A helical minibinder against an ArsR/SmtB family transcription factor

Target sequence: MSLPTSESLCSPQLFFKALAEPTRLKIILLLFKKTELCVCDFTQVFAMEQPRISRYLAELKGFDLIVGERRGKWVYYRLNINAGDWRYDVIQTTLAQQADFIKTELATLLSADNCC

Starting binder sequence: QNFKDRVLAKVLKRYGDRFKGVDLNDMNAMVELYMLIHDEVMAGIDEIEDPALRAAFKAIKEGDATEAQKDLVDAFMTKARSELKAAVEAYLAQ

Modelled complex:
């Protein structure tokens, strides 16, 4: 098991820095809750122009916190963090204790047509 | 030839054929064009001539960007993606 150090794969400092920005935190919590989402889901939720959503997704991908997978004409994003990882526990606890932080975004997802 | 044009030329050369038969106005295609430019910009970040733009992309990479730096990156990427889309359309029309 020859893995890079935590500093090269998203050190603790970089992880908390990534979560300190509200939009990035909401994306992470939504992906934890929903498992996977498409770009169109994020554009419905955040009322942002698509290029800005793409930048946030590119940032999170660059931090190695999310991955995208093309399936047909859609790219689906999911967390790149599995159960057993300490970061999973941080995200899980944050959502469990602070679910109201994303309640508006979740309500929008539930009320919107499935765009993927 | 400036940094943006070098990035677009590299992306077009490497990935232009990927878009055969693809509706470039489709949201997924536009996101893919964005991601290809972004990856190439980050790979060549030290080649960015404009110091303010170079610092803005470095701050994005490190999670530290100010709102002004985010705006600068967003303006660059919007223009770059629009130009890439036109270049891919022209390439595929040959």
């Amino acid at each position: 098991m020859s893995l890079p150090t935590s500093e090269s794969l998203c050190s603790p400092q970089l992880f908390f820095k990534a979560l300190a920005e509200p939009t990035r935190l909401k994306i992470i919590l939504l992906l934890f809750k929903k498992t996977e989402l498409c770009v169109c889901d994020f554009t419905q939720v955040f009322a942002m122009e698509q290029p800005r959503i793409s930048r946030y997704l590119a940032e999170l991908k660059g931090f190695d916190l999310i991955v995208g997978e093309r399936r047909g004409k859609w790219v689906y994003y999911r967390l790149n963090i599995n159960a057993g990882d300490w970061r999973y526990d941080v995200i899980q606890t944050t959502l469990a204790q602070q679910a109201d932080f994303i309640k508006t975004e979740l309500a929008t997802l539930l009320s919107a047509d499935n765009c993927c | 030839q400036n940094f943006k044009d070098r990035v677009l030329a590299k992306v077009l050369k490497r990935y232009g054929d990927r878009f055969k038969g693809v509706d470039l106005n489709d949201m997924n295609a536009m996101v893919e064009l964005y991601m290809l430019i972004h990856d190439e910009v980050m790979a060549g970040i030290d080649e960015i001539e404009d110091p303010a733009l170079r610092a803005a992309f470095k701050a994005i990479k490190e999670g530290d960007a100010t709102e002004a730096q985010k705006d600068l990156v967003d303006a660059f990427m919007t223009k770059a993606r629009s130009e890439l889309k036109a270049a891919v359309e022209a390439y595929l029309a040959q």

The target was an ArsR/SmtB family transcription factor from Gammaproteobacteria, possibly a single domain of it, and the binder was a 94-residue miniprotein. The site centered on a helical stretch of the target from Gln50 to Glu59, including Arg55 and Ala58. It extended to Val39 and Cys40, to the strand and loop residues Arg70, Lys73, Trp74 and Val75, and to a charged patch around Lys17, Glu21 and Arg24. The binder met this surface mainly with its second and fourth helices. All structures and binding effects described here were computed, not measured, and may be mistaken.

The first candidate carried N28M, in the binder's second helix. Asn28 had hydrogen bonded to the backbone of the target's Lys73 and Val75 and rested against Lys73 and Trp74. Predicted affinity fell sharply, and the starting design was kept. The model could not place the variant on the target with confidence. Methionine has no amide, so the loss of those backbone hydrogen bonds was a likely cause.

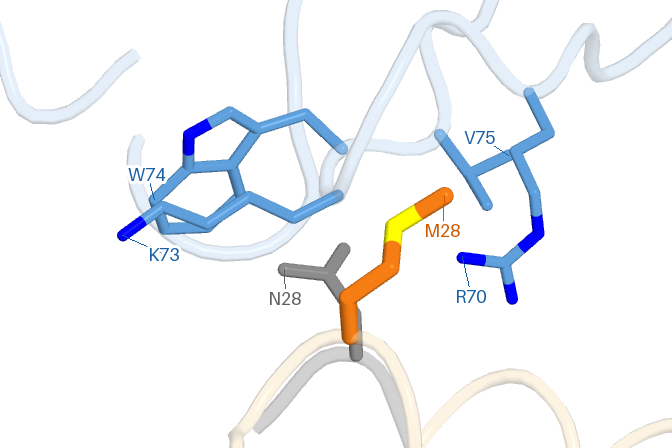
N28M laid onto the starting design's pose near the target's Arg70, Lys73, Trp74 and Val75, with the old side chain gray, the new one orange and target residues blue. These views use one predicted model apiece and draw its polar contacts as dashes; some don't hold up in repeat predictions, and the text doesn't count them.

Y34R replaced a tyrosine on the same helix that lay against the target's Ser54 and Arg55. Predicted binding was weaker, and the edit was dropped. Arg34 touched the same residues, while the binder's Met27 gained contact with the target's Gln50 and its Glu62 made a backbone hydrogen bond with the target's Lys17. Trading a flat ring for a flexible, positive side chain beside Arg55 probably outweighed these gains.

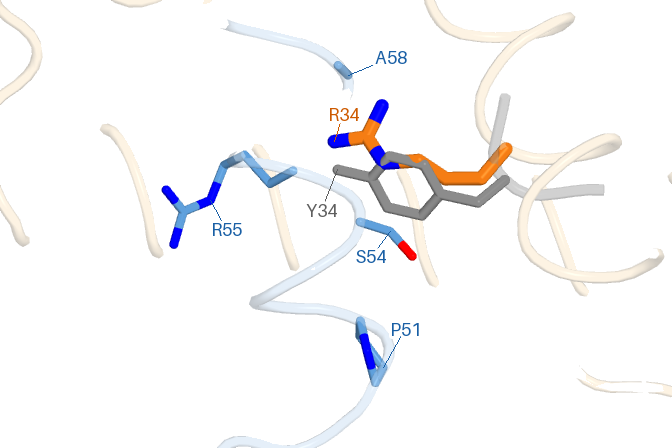
Y34R with the target's Pro51, Ser54, Arg55 and Ala58.

M27V shortened a binder side chain that had covered the target's Val39 and Cys40. The edit was predicted to be neutral and was not retained. Val27 lay against Gln50 instead, which suggested that one small nonpolar contact could stand in for another here.

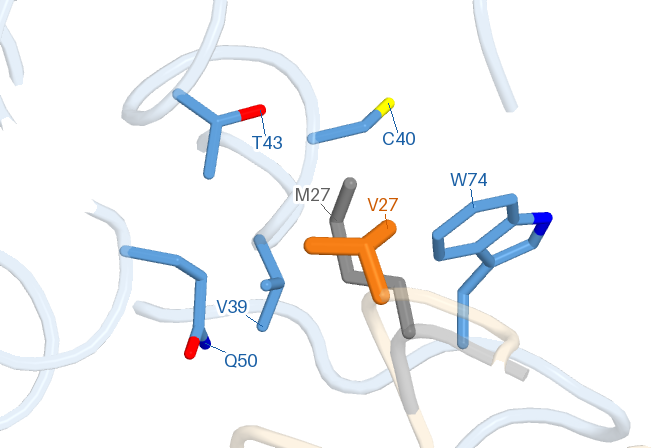
M27V with the target's Val39, Cys40, Thr43, Gln50 and Trp74.

In the binder's fourth helix, V73W altered a valine that only grazed the target's Arg55. This candidate was much less likely to bind, by the model, and was set aside. Trp73 did pack against Arg55, and the binder's Asp26 formed a salt bridge with the target's Lys73, but the binder's Ile60 lost contact with the target's Glu59. These changes hardly explained so large a drop; the bulky indole may have crowded the surrounding helices.

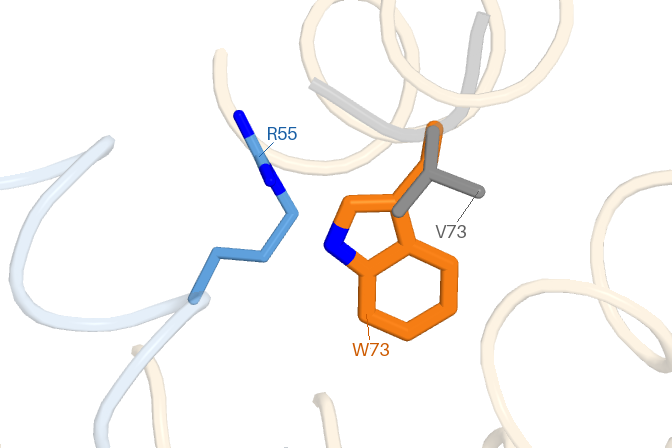
V73W with the target's Arg55.

N28Y put an aromatic ring in place of the binder asparagine that bonded to the backbone of the target's Lys73 and Val75. Predicted affinity decreased greatly, and the starting design stayed. No reliable binding pose emerged. Tyrosine can form hydrogen bonds, but its hydroxyl sits at the end of a large, rigid ring and probably could not take the amide's place.

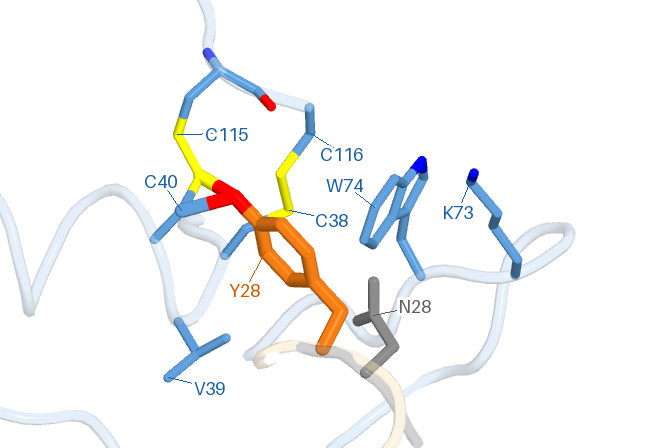
N28Y with target residues including Val39, Cys40, Lys73 and Trp74.

N28D exchanged the same amide, with its bonds to the target's backbone, for a carboxylate of nearly identical shape. The edit was predicted to be strongly deleterious and was discarded. Again the binder's placement was uncertain. Since the size was preserved, the result pointed to chemistry: charged aspartate cannot donate a hydrogen bond, and backbone carbonyl oxygens would repel it.

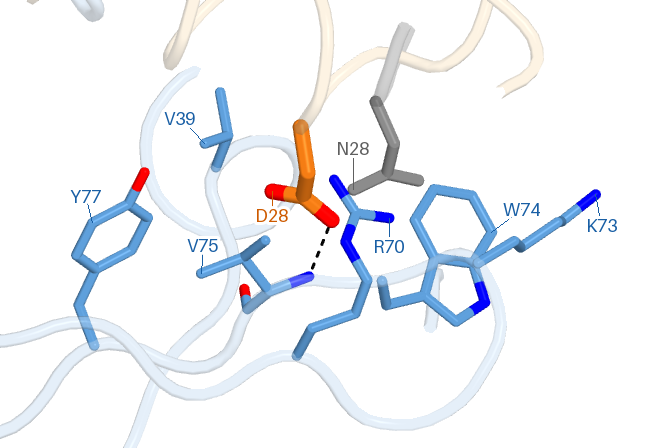
N28D with the target's Val39, Arg70, Lys73, Trp74, Val75 and Tyr77.

E32A removed a glutamate in the binder's second helix that formed a salt bridge with the target's Arg70. Predicted affinity was essentially unchanged, so Glu32 remained. Ala32 scarcely reached Arg70. The ion pair apparently contributed little, as is common when water competes for both charges.

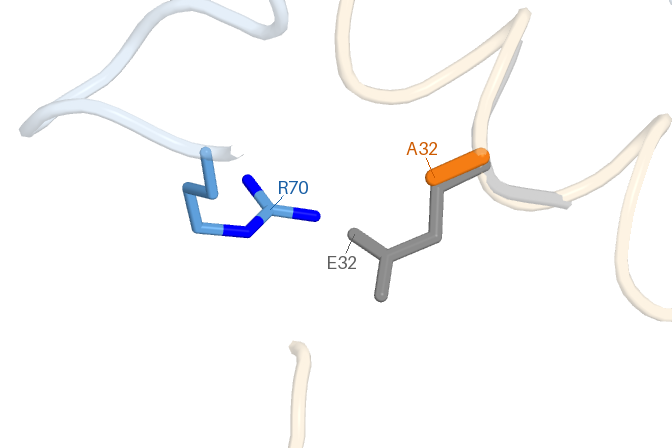
E32A with the target's Arg70.

Farther along that helix, H38W replaced a histidine that rested on the target's Ala58. Predicted affinity rose, and this candidate became the best design so far. Trp38 kept the Ala58 contact and also covered Arg55. Elsewhere, the binder's Asp26 paired with the target's Lys73 and its Tyr34 reached Pro51, while its Met27 and Met35 lost touch with the target's Val39 and Leu57, respectively. The broad indole probably helped by burying more surface, since it suits both an alanine methyl group and the long side chain of an arginine.

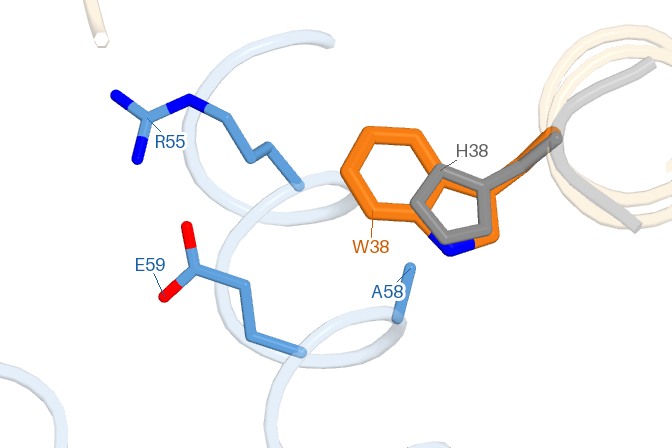
H38W with the target's Arg55, Ala58 and Glu59.

Y34L was made on this new background, where the binder's Tyr34 lay across the target's Pro51, Ser54 and Arg55. Predicted binding was far weaker, and the tyrosine was kept. Leu34 still touched Pro51 and Ser54 but no longer Arg55. Together with Y34R, this suggested that neither length nor hydrophobicity alone sufficed, and that the position needed something like tyrosine's flat ring and polar tip.

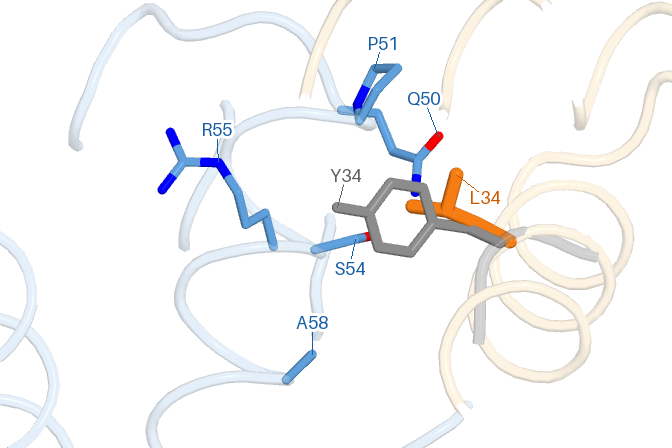
Y34L with the target's Gln50, Pro51, Ser54, Arg55 and Ala58.

D74H changed an aspartate in the binder's fourth helix that, in the best design so far, formed salt bridges with the target's Arg52 and Arg55 and packed against the latter. Predicted affinity decreased, and the edit was not carried forward. His74 instead hydrogen bonded to Glu49 and touched Pro51. The binder's Met27 reached the target's Thr43 and its Asp39 paired with Lys61, but its Asp64 no longer packed against the target's Lys17, and its Lys70 lost a salt bridge to Glu21. Removing a negative charge from beside the arginines was the likeliest cost.

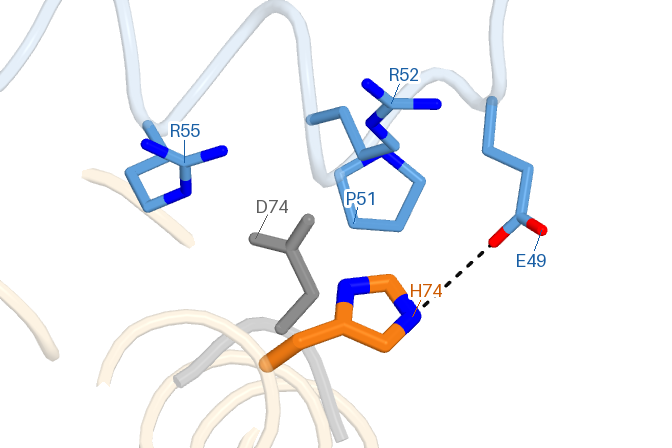
D74H with the target's Glu49, Pro51, Arg52 and Arg55.

R81Q, on the same helix, replaced an arginine that hydrogen bonded to the target's Gln50. The edit was predicted to be beneficial and joined H38W in the best design so far. Gln81 preserved the hydrogen bond. The binder's Met27 now also packed against the target's Thr43 and Gln50, and its Tyr34 hydrogen bonded to the backbone of Arg55. A shorter, neutral side chain may have allowed a closer fit while removing positive charge from an arginine-rich neighborhood.

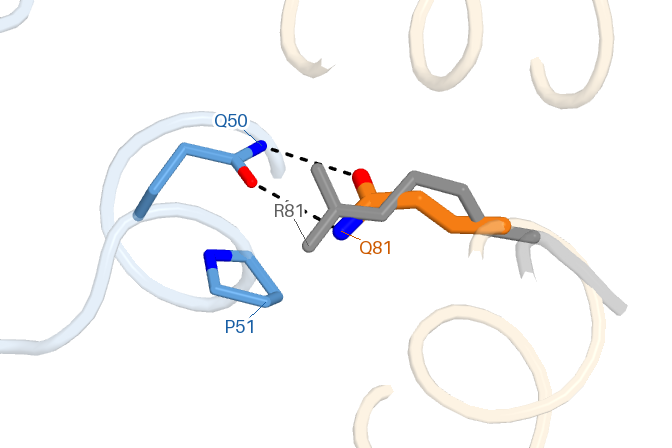
R81Q with the target's Gln50 and Pro51.

M30Q introduced an amide into the second helix, where the binder's Met30 made only glancing contact with the target's Gln50. Predicted affinity held steady, and the edit was not adopted. Gln30 was just as marginal a partner for Gln50. The salt bridge between the binder's Asp74 and the target's Arg52 disappeared without an evident penalty, hinting that Arg55 was that aspartate's more important partner.

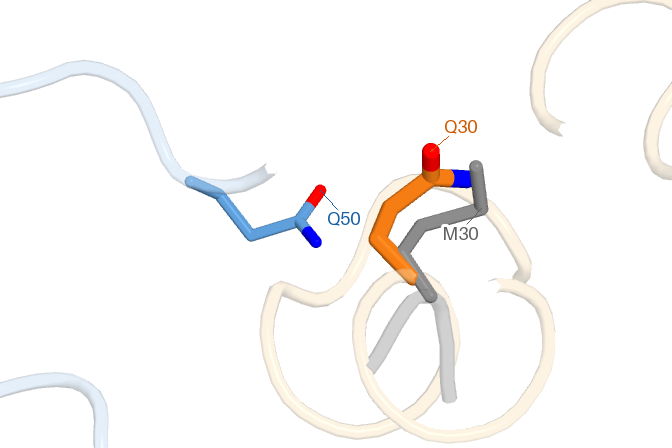
M30Q with the target's Gln50.

D71E lengthened an acidic side chain in the binder's fourth helix that just brushed the target's Arg52. By the model, this candidate was about as likely to bind as the best design so far, which was retained. Glu71 found no lasting partner on the target, and the binder's Asp74 again lost its bridge to Arg52. Extra reach evidently did not secure an ion pair.

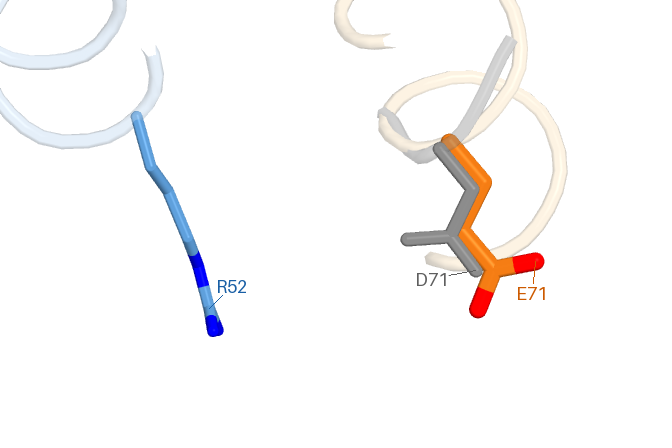
D71E with the target's Arg52.

D71N instead removed the charge from that aspartate at the fringe of the target's Arg52. Predicted binding was neither stronger nor weaker, and Asp71 stayed. Asn71 made no persistent contact with the target. The position seemed too peripheral for these changes in length or charge to matter.

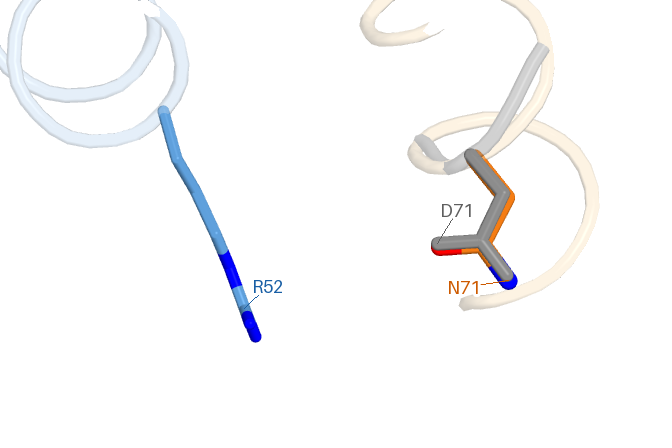
D71N with the target's Arg52.

With E32Q, the binder glutamate paired with the target's Arg70 became a neutral amide. Predicted affinity hardly moved, and the edit was left out. Gln32 hydrogen bonded to Arg70 in place of the salt bridge, and the link between the binder's Asp74 and the target's Arg52 lapsed. As with alanine, the charge at position 32 appeared dispensable.

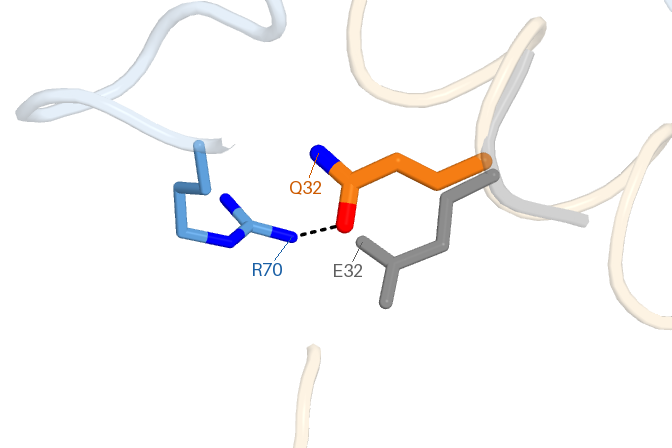
E32Q with the target's Arg70.

M27I placed a branched side chain where the binder's Met27 now lay against the target's Cys40, Thr43 and Gln50. The predicted effect was neutral, so methionine remained. Ile27 packed against Val39 and Gln50. Like valine, it suggested that this patch accepted aliphatic groups of several shapes.

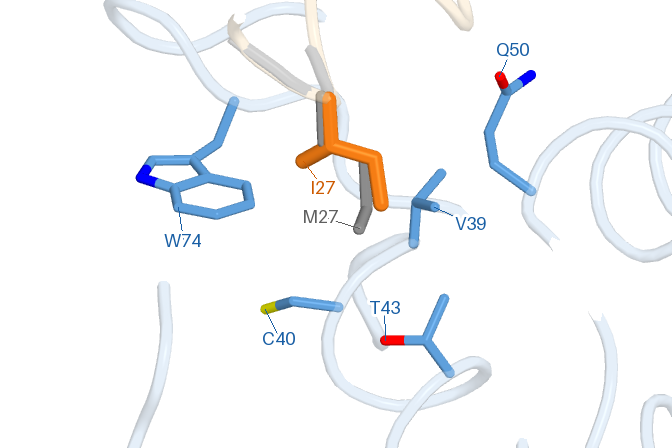
M27I with the target's Val39, Cys40, Thr43, Gln50 and Trp74.

N28Q lengthened the binder's Asn28 by a methylene group. In the best design so far, this asparagine still rested against the target's Lys73 and Trp74 but no longer showed its original backbone hydrogen bonds. Predicted affinity increased, and the edit was carried forward with H38W and R81Q. Gln28 packed against Trp74 and Val75 and hydrogen bonded to the backbone of Val75. It kept the neutral amide that methionine, tyrosine and aspartate all lacked, and its added length probably brought that group back within reach of the strand.

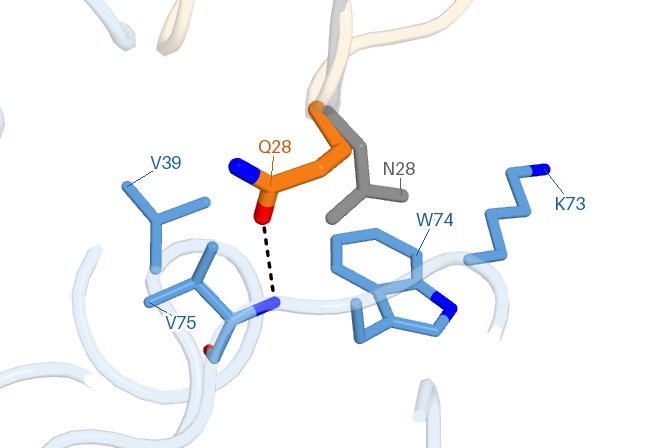
N28Q with the target's Val39, Lys73, Trp74 and Val75.

T78I made a position in the binder's fourth helix more hydrophobic, where Thr78 had only skimmed the target's Pro51. There was no appreciable change in predicted affinity, and the threonine was kept. Ile78 did pack against Pro51, but a small added contact at the edge of the interface apparently counted for little.

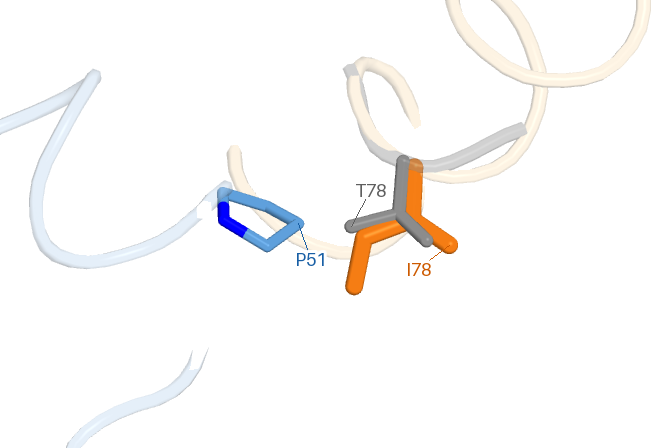
T78I with the target's Pro51.

The best design overall carried N28Q/H38W/R81Q. Its predicted binding was far stronger than that of the starting design, and its interface was modelled with confidence.

Final binder sequence: QNFKDRVLAKVLKRYGDRFKGVDLNDMQAMVELYMLIWDEVMAGIDEIEDPALRAAFKAIKEGDATEAQKDLVDAFMTKAQSELKAAVEAYLAQ

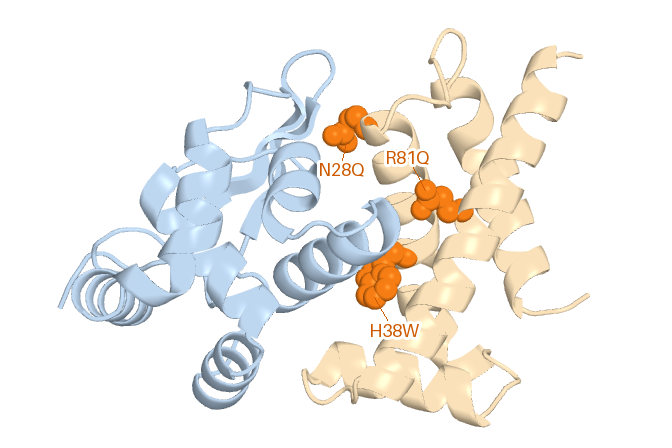
The final complex, with the target pale blue, the binder pale orange and the side chains that differ from the start shown as orange spheres.

Taken together, the predictions favored a binder that surrounded the target's Arg55 with aromatic surface and a negative charge. Tyrosine at binder position 34 spanned Pro51, Ser54 and Arg55, tryptophan at 38 covered Arg55 and Ala58, and aspartate at 74 supplied the salt bridge. They also favored neutral amides at two binder positions: glutamine at 28 to bond to the backbone of the target's Val75, and glutamine at 81 to meet Gln50 without a positive charge.

The binder's Val31 and Met35 added nonpolar packing, and its Asp26, Asp64 and Lys70 paired with the target's Lys73, Lys17 and Glu21, respectively, though none of these was tested by an edit. Binder position 27 accepted methionine, valine or isoleucine, and positions 30, 32, 71 and 78 were indifferent to the edits tried. What the predictions disfavored, all on the binder, was losing the amide at 28, replacing the tyrosine ring at 34, giving up the acid at 74, or enlarging the valine at 73 to tryptophan.